The target is the ribonuclease VapC from a Desantisbacteria bacterium. Its site is a mostly helical surface where hydrophobic and charged side chains lie close together.

Target sequence: MIVLDTSVIIKWFIEEENTPLAVEFQDVHIKGKEKIVVPELLFYEVVNVLATKTTLAQTEAKEAIDFLFGLELETHSLGFEEFILSLKFSYQYKVTVYDAAYLALAKMLGCKFVTADKKFFEKVKELKNVECLGKN

The starting design is a two-helix minibinder of 80 residues: RSFSDFFEDIFEFLLDILDYLEDFLNDIFEYAYDAVEERSEESSSEEAERLLRRLRRYQNIFRLIFLAARREIRRAAAAQ

Predicted complex (target, then binder):
Amino acid sequence: MIVLDTSVIIKWFIEEENTPLAVEFQDVHIKGKEKIVVPELLFYEVVNVLATKTTLAQTEAKEAIDFLFGLELETHSLGFEEFILSLKFSYQYKVTVYDAAYLALAKMLGCKFVTADKKFFEKVKELKNVECLGKN
Amino acid sequence: RSFSDFFEDIFEFLLDILDYLEDFLNDIFEYAYDAVEERSEESSSEEAERLLRRLRRYQNIFRLIFLAARREIRRAAAAQ
């Protein structure tokens, strides 16, 4: 299982740097070879990016959202422990709680976390389970 | 036992067939993406981007079909 954040998943819908690498996660999920896990927060972030930071028509954004939900990603509602861990990471690494929520979920599950946000990665890269898309 | 083992082998074979079909279809879409990008040297980049988005939408429809089919085969295998 692997946690992905919005910076990776948005590349499925917007052609950007490393889109082919991001799509590889989608392929292994579809084949059942790797389980993609996300917090509920992911859906708010993706929908907001599609609505406010792209030139997609509303119907095109809806089709992207339909596809995202159709993939049936393993989705977690974060509880008290995940929020407290998110708070700890936020203070320790000087990152937002929104970014730290992905780290907290991955830590609680004992799995890898992949981000495409290089600035965020540089702040948290000492963690052994964090990877940056496009970096070895 | 032997019929259960036989059905398990059949389900695994069907999953392997789906893997090959998914890979083949993805290769066809990659060929189509390459063709659009070659043509974009003579067309506007905005038109090429719109065509690539349309092709991606079609590929995504097939991806959901394969996901559903794979899950159904696995459910049937688990019921044995």

All structures and effects on binding described here come from computation, not experiment. Each round changes the reference, the best binder design so far.

Problem: In round 1, what do S40A, R57M and R63K do?

Solution: They are predicted to stabilize the complex and enter the reference. On the binder's second helix, Met57 rests against target Glu63, replacing a salt bridge. Lys63 preserves arginine's hydrogen bond to target Gln26 and salt bridge to Asp27, while binder position 40 makes no lasting contact. No single change can be credited.

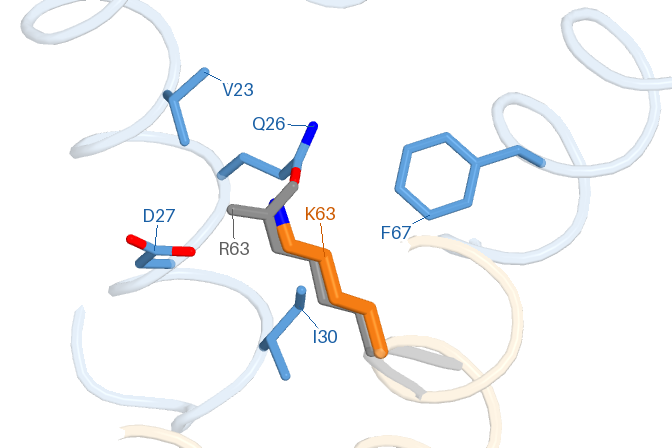
R63K, with the old side chain gray, the new one orange, and target residues including Gln26, Asp27 and Ile30 blue. The close-ups each come from a single predicted structure, whose polar contacts are dashed; some don't hold up in repeat predictions, and the text doesn't count them.

Problem: How does round 2 fare with K63F, R70D and R71H?

Solution: The variant is expected to be a much weaker binder, and cannot be placed reliably on the target. It gives up positive side chains that met target Asp27, Glu72 and the Ile30 backbone, a plausible cause.

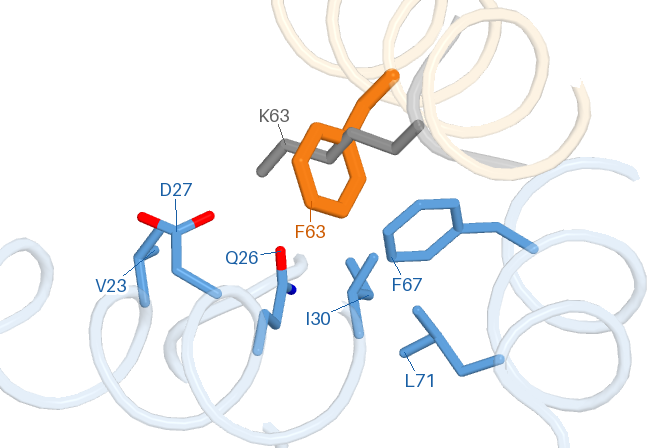
K63F beside target Gln26, Asp27 and Ile30.

Problem: What follows from M57Q and R71K in round 3?

Solution: Predicted binding is about the same, so the reference stays. Binder Gln57 adds a hydrogen bond to target Glu63, and Lys71 retains the salt bridge to target Glu72 with less packing.

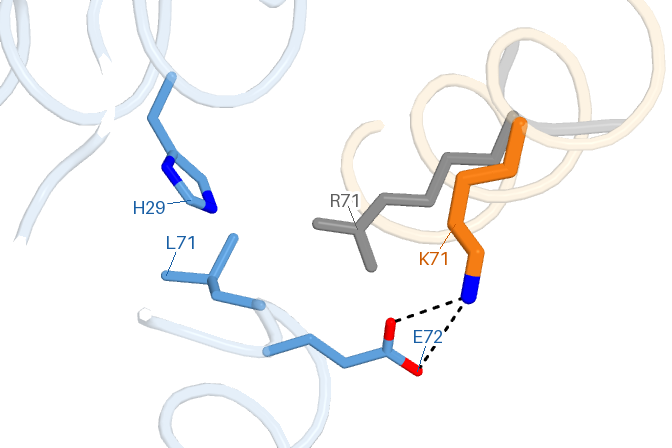
R71K near target His29, Leu71 and Glu72.

Problem: Round 4 brings E22V, L51Q and L67F. What happens?

Solution: This design is expected to be a stronger binder and becomes the reference. On the binder's first helix, Val22 removes a negative charge near target Asp27 and lies against Lys31. Binder Phe67 reaches beyond target Ile30 and Leu71 to His29 and Glu72, while position 51 stays off the interface. Less repulsion and broader packing may both contribute.

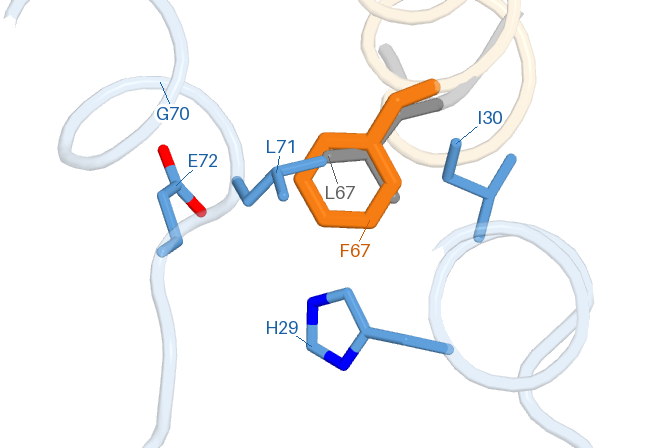
L67F among target His29, Ile30, Leu71 and Glu72.

Problem: What is the effect of R53I and R54P in round 5?

Solution: Predicted stability hardly shifts, and neither change is kept. The binder's arginines had formed salt bridges with target Glu60 and Glu63. Ile53 still touches target Leu56, and binder Arg50 now pairs with Glu60, perhaps compensating.

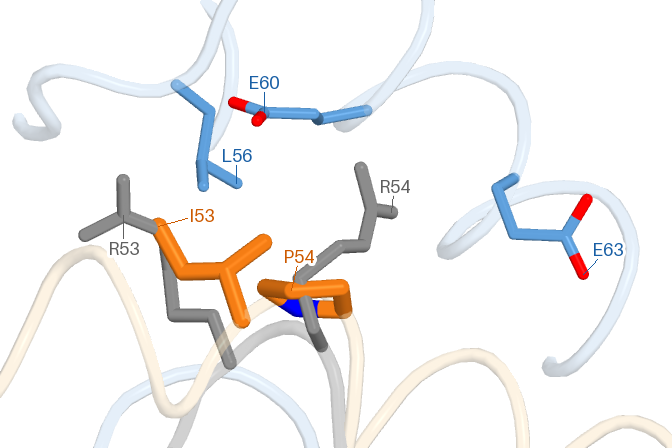
R53I and R54P with target Leu56, Glu60 and Glu63.

Problem: Where do Y58Q and I73V lead in round 6?

Solution: The pair is predicted to stabilize the complex and is carried forward. Neither second-helix position touches the target consistently, before or after, so the contacts leave this gain unexplained.

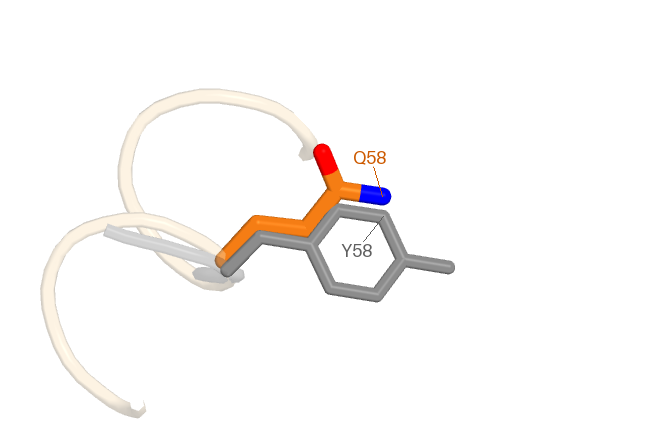
Y58Q, with no target residue near enough to draw.

Problem: Round 7 tries K63M and F67W. What is the outcome?

Solution: A much weaker binder is expected. Binder Trp67 gains hydrogen bonds to target Glu72 and the Leu71 backbone, but Met63 loses the links to target Gln26 and Asp27, touching only Ile30. That loss probably outweighs the new bonds, though the bulkier ring may also cost something.

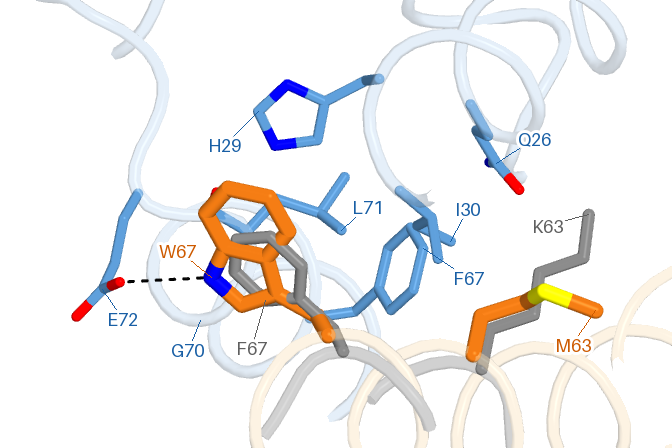
F67W and K63M with target Gln26, Ile30, Leu71 and Glu72.

Problem: What do L52K, R56G and K63E do in round 8?

Solution: They are predicted to destabilize the complex greatly, leaving no dependable model of it. Binder Gly56 cannot replace arginine's salt bridge to target Glu15, and an acid at binder position 63 would likely repel target Asp27.

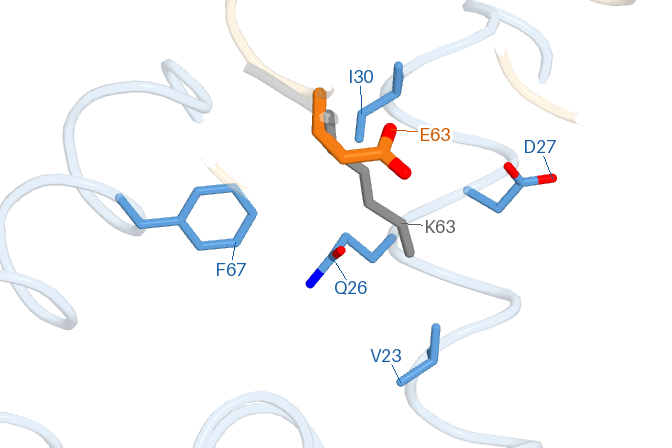
K63E near target Gln26, Asp27 and Ile30.

Problem: How do R56V, M57N and F67N play out in round 9?

Solution: The design is expected to be a far weaker binder, with an uncertain position on the target. The partner of target Glu15 is gone, and small, polar asparagines probably substitute poorly for side chains that covered target Ala64, Ile30 and Leu71.

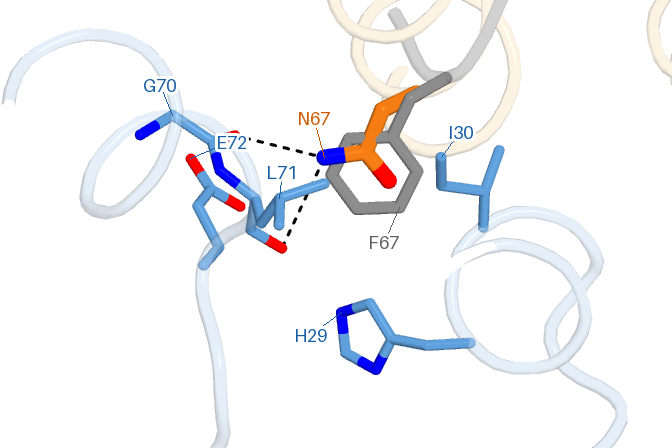
F67N beside target Ile30, Leu71 and Glu72.

Problem: Round 10 pairs K63Q with R70K. What results?

Solution: The changes are predicted to destabilize the complex severely. Binder Lys70 still hydrogen-bonds to the target backbone, but neutral Gln63 loses its hold on target Gln26 and Asp27. Binder Asp23 also sits close to that acid, suggesting that this patch needs a positive charge and that polarity alone is insufficient.

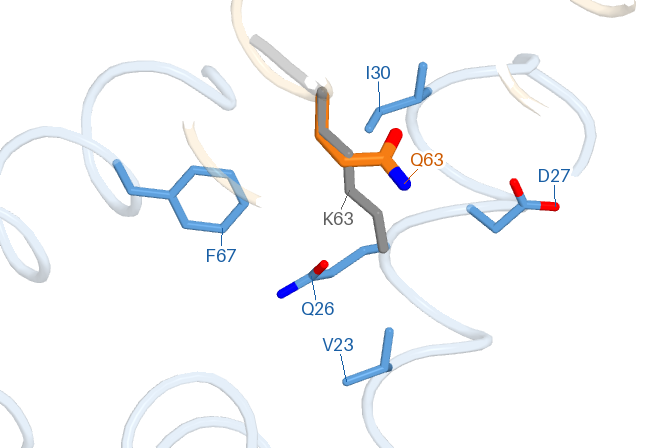
K63Q with target Gln26, Asp27 and Ile30.

Problem: What comes of D23Q and R56V in round 11?

Solution: The expected result is a much weaker binder. Salt bridges from binder Asp23 to target Lys31 and from binder Arg56 to target Glu15 disappear, and the replacements only graze the target. Either loss could be responsible.

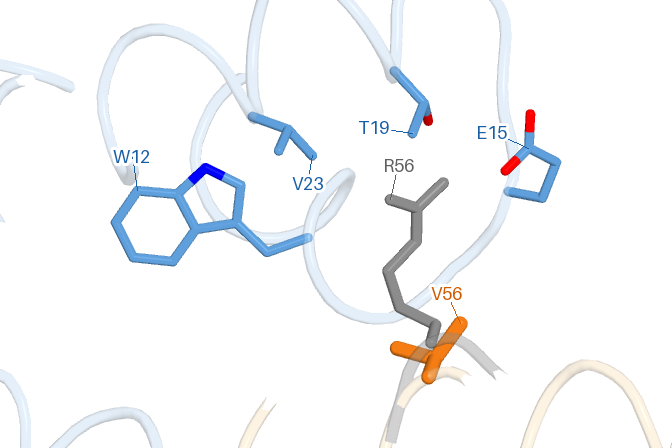
R56V near target Trp12, Glu15 and Val23.

Problem: Round 12 introduces L52F, K63P and F67P. How does the complex respond?

Solution: The changes are predicted to destabilize it sharply, and no trustworthy bound arrangement emerges. The prolines replace side chains that met target Asp27 and Ile30, and, lacking a backbone hydrogen-bond donor, may also distort the binder's second helix.

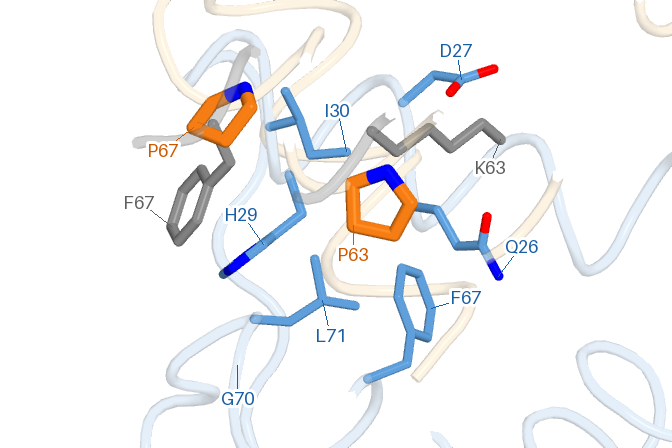
F67P and K63P, laid onto the earlier design's pose, with target Asp27, Ile30 and Leu71.

Problem: What about E42G, S44D and F67L in round 13?

Solution: Expected binding is essentially unchanged, and the reference stands. Binder positions 42 and 44, around the connecting loop, lie off the interface. Leu67 still covers target Ile30 and Leu71, suggesting that an aromatic ring is optional.

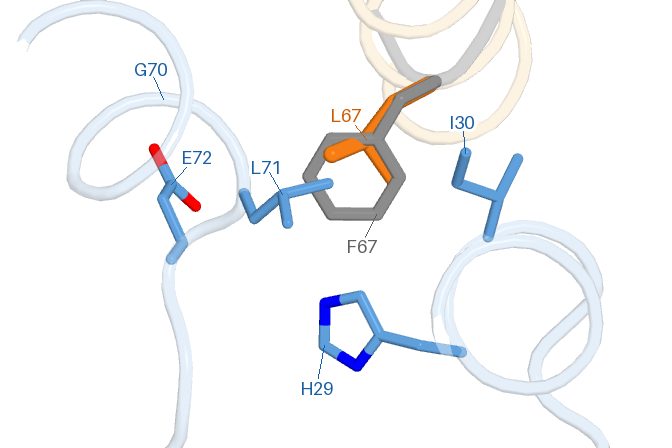
F67L beside target Ile30, Leu71 and Glu72.

Problem: Round 14 combines R56Q, K63Q and R71H. What is predicted?

Solution: The variant is expected to be a far weaker binder, and its placement is unresolved. It removes the positive partners of target Glu15, Asp27 and Glu72 together, which likely spoils the charge match.

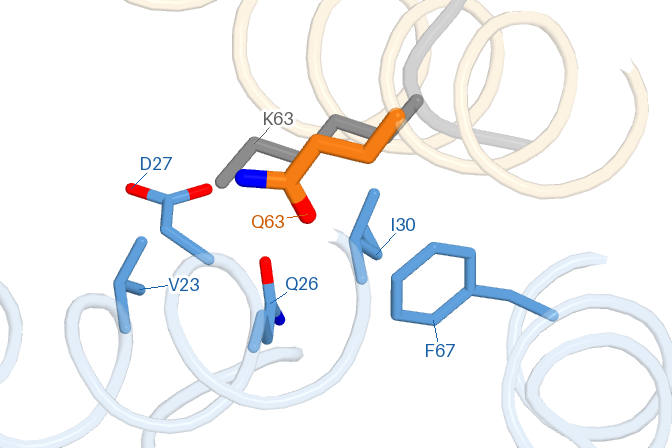
K63Q, overlaid on the earlier design's pose, near target Gln26, Asp27 and Ile30.

Problem: How does round 15 turn out with N26K, R54N and K63W?

Solution: These changes are predicted to destabilize the complex greatly. Binder Trp63 leans on target Gln26 and Ile30 without lysine's polar bonds, and binder Lys26 loses asparagine's hydrogen bond to target Asp27. Position 54 makes no persistent contact either way. Packing apparently cannot make up for leaving Asp27 unpaired.

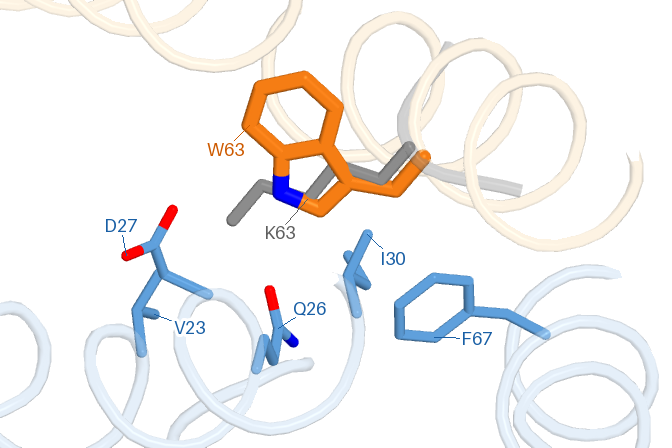
K63W among target Gln26, Asp27 and Ile30.

Problem: What follows D19G, R56E and K63R in round 16?

Solution: A far weaker binder is expected, with no credible docked structure. Binder Arg63 made the same polar bonds as lysine in the starting design, so suspicion falls elsewhere. Glu56 would face like-charged target Glu15, and Gly19 lacks the side chain that touched target Lys31.

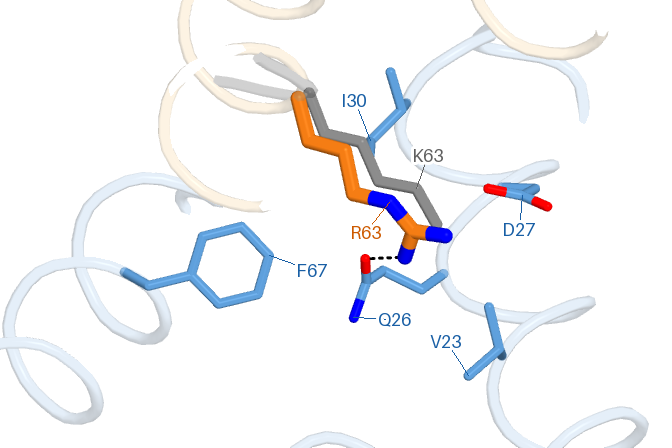
K63R beside target Gln26, Asp27 and Ile30.

Problem: Round 17 makes N60Q and R71K. What is their effect?

Solution: They are predicted to stabilize the complex and are kept. Binder Gln60, longer than asparagine, stays against target Phe67 and adds a hydrogen bond to Gln26. Lys71 keeps the salt bridge to target Glu72 and packs against it. R71K also appeared in the neutral round 3, which hints at Gln60 as the cause without isolating it.

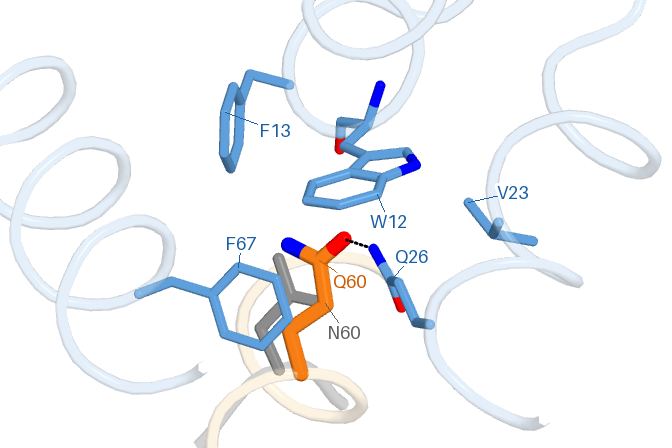
N60Q with target Phe13, Gln26 and Phe67.

The best design overall comes from round 17 and is expected to be a much stronger binder than the start. It carries E22V, S40A, L51Q, R57M, Y58Q, N60Q, R63K, L67F, R71K and I73V.

Final sequence: RSFSDFFEDIFEFLLDILDYLVDFLNDIFEYAYDAVEERAEESSSEEAERQLRRLRMQQQIFKLIFFAARKEVRRAAAAQ

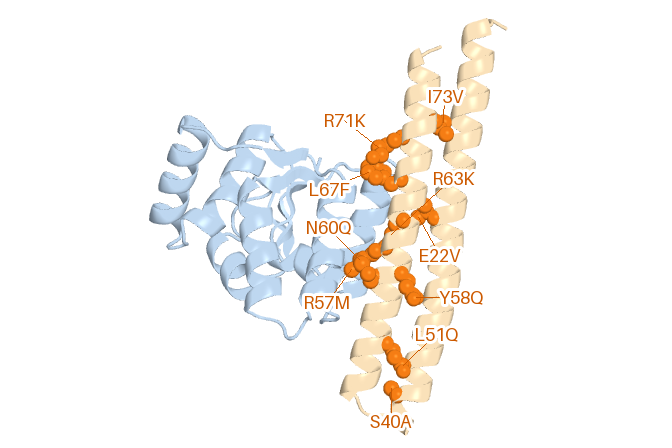
The final complex, with the target pale blue, the binder pale orange and side chains that differ from the start as orange spheres.

The predictions favor a binder helix with a hydrophobic core of contacts flanked by positive charges. Binder Lys63 pairs with target Asp27 and Gln26, and binder Arg56 with target Glu15. Every variant lacking either positive charge fares much worse, although always alongside other changes. Binder position 71 accepts lysine or arginine opposite target Glu72.

Binder Leu64 and a phenylalanine or leucine at 67 cover the target patch formed by Ile30, Phe67 and Leu71, while glutamine at binder position 60 reaches target Gln26. On the binder's first helix, the favored arrangement has Asp23 and neutral Val22 against target Lys31, with Asn26 bonded to target Asp27. The predictions argue against additional acids facing target Glu15 or Asp27, prolines in the middle of the contact surface, and trading the salt bridges at binder positions 56 and 63 for neutral side chains, however large.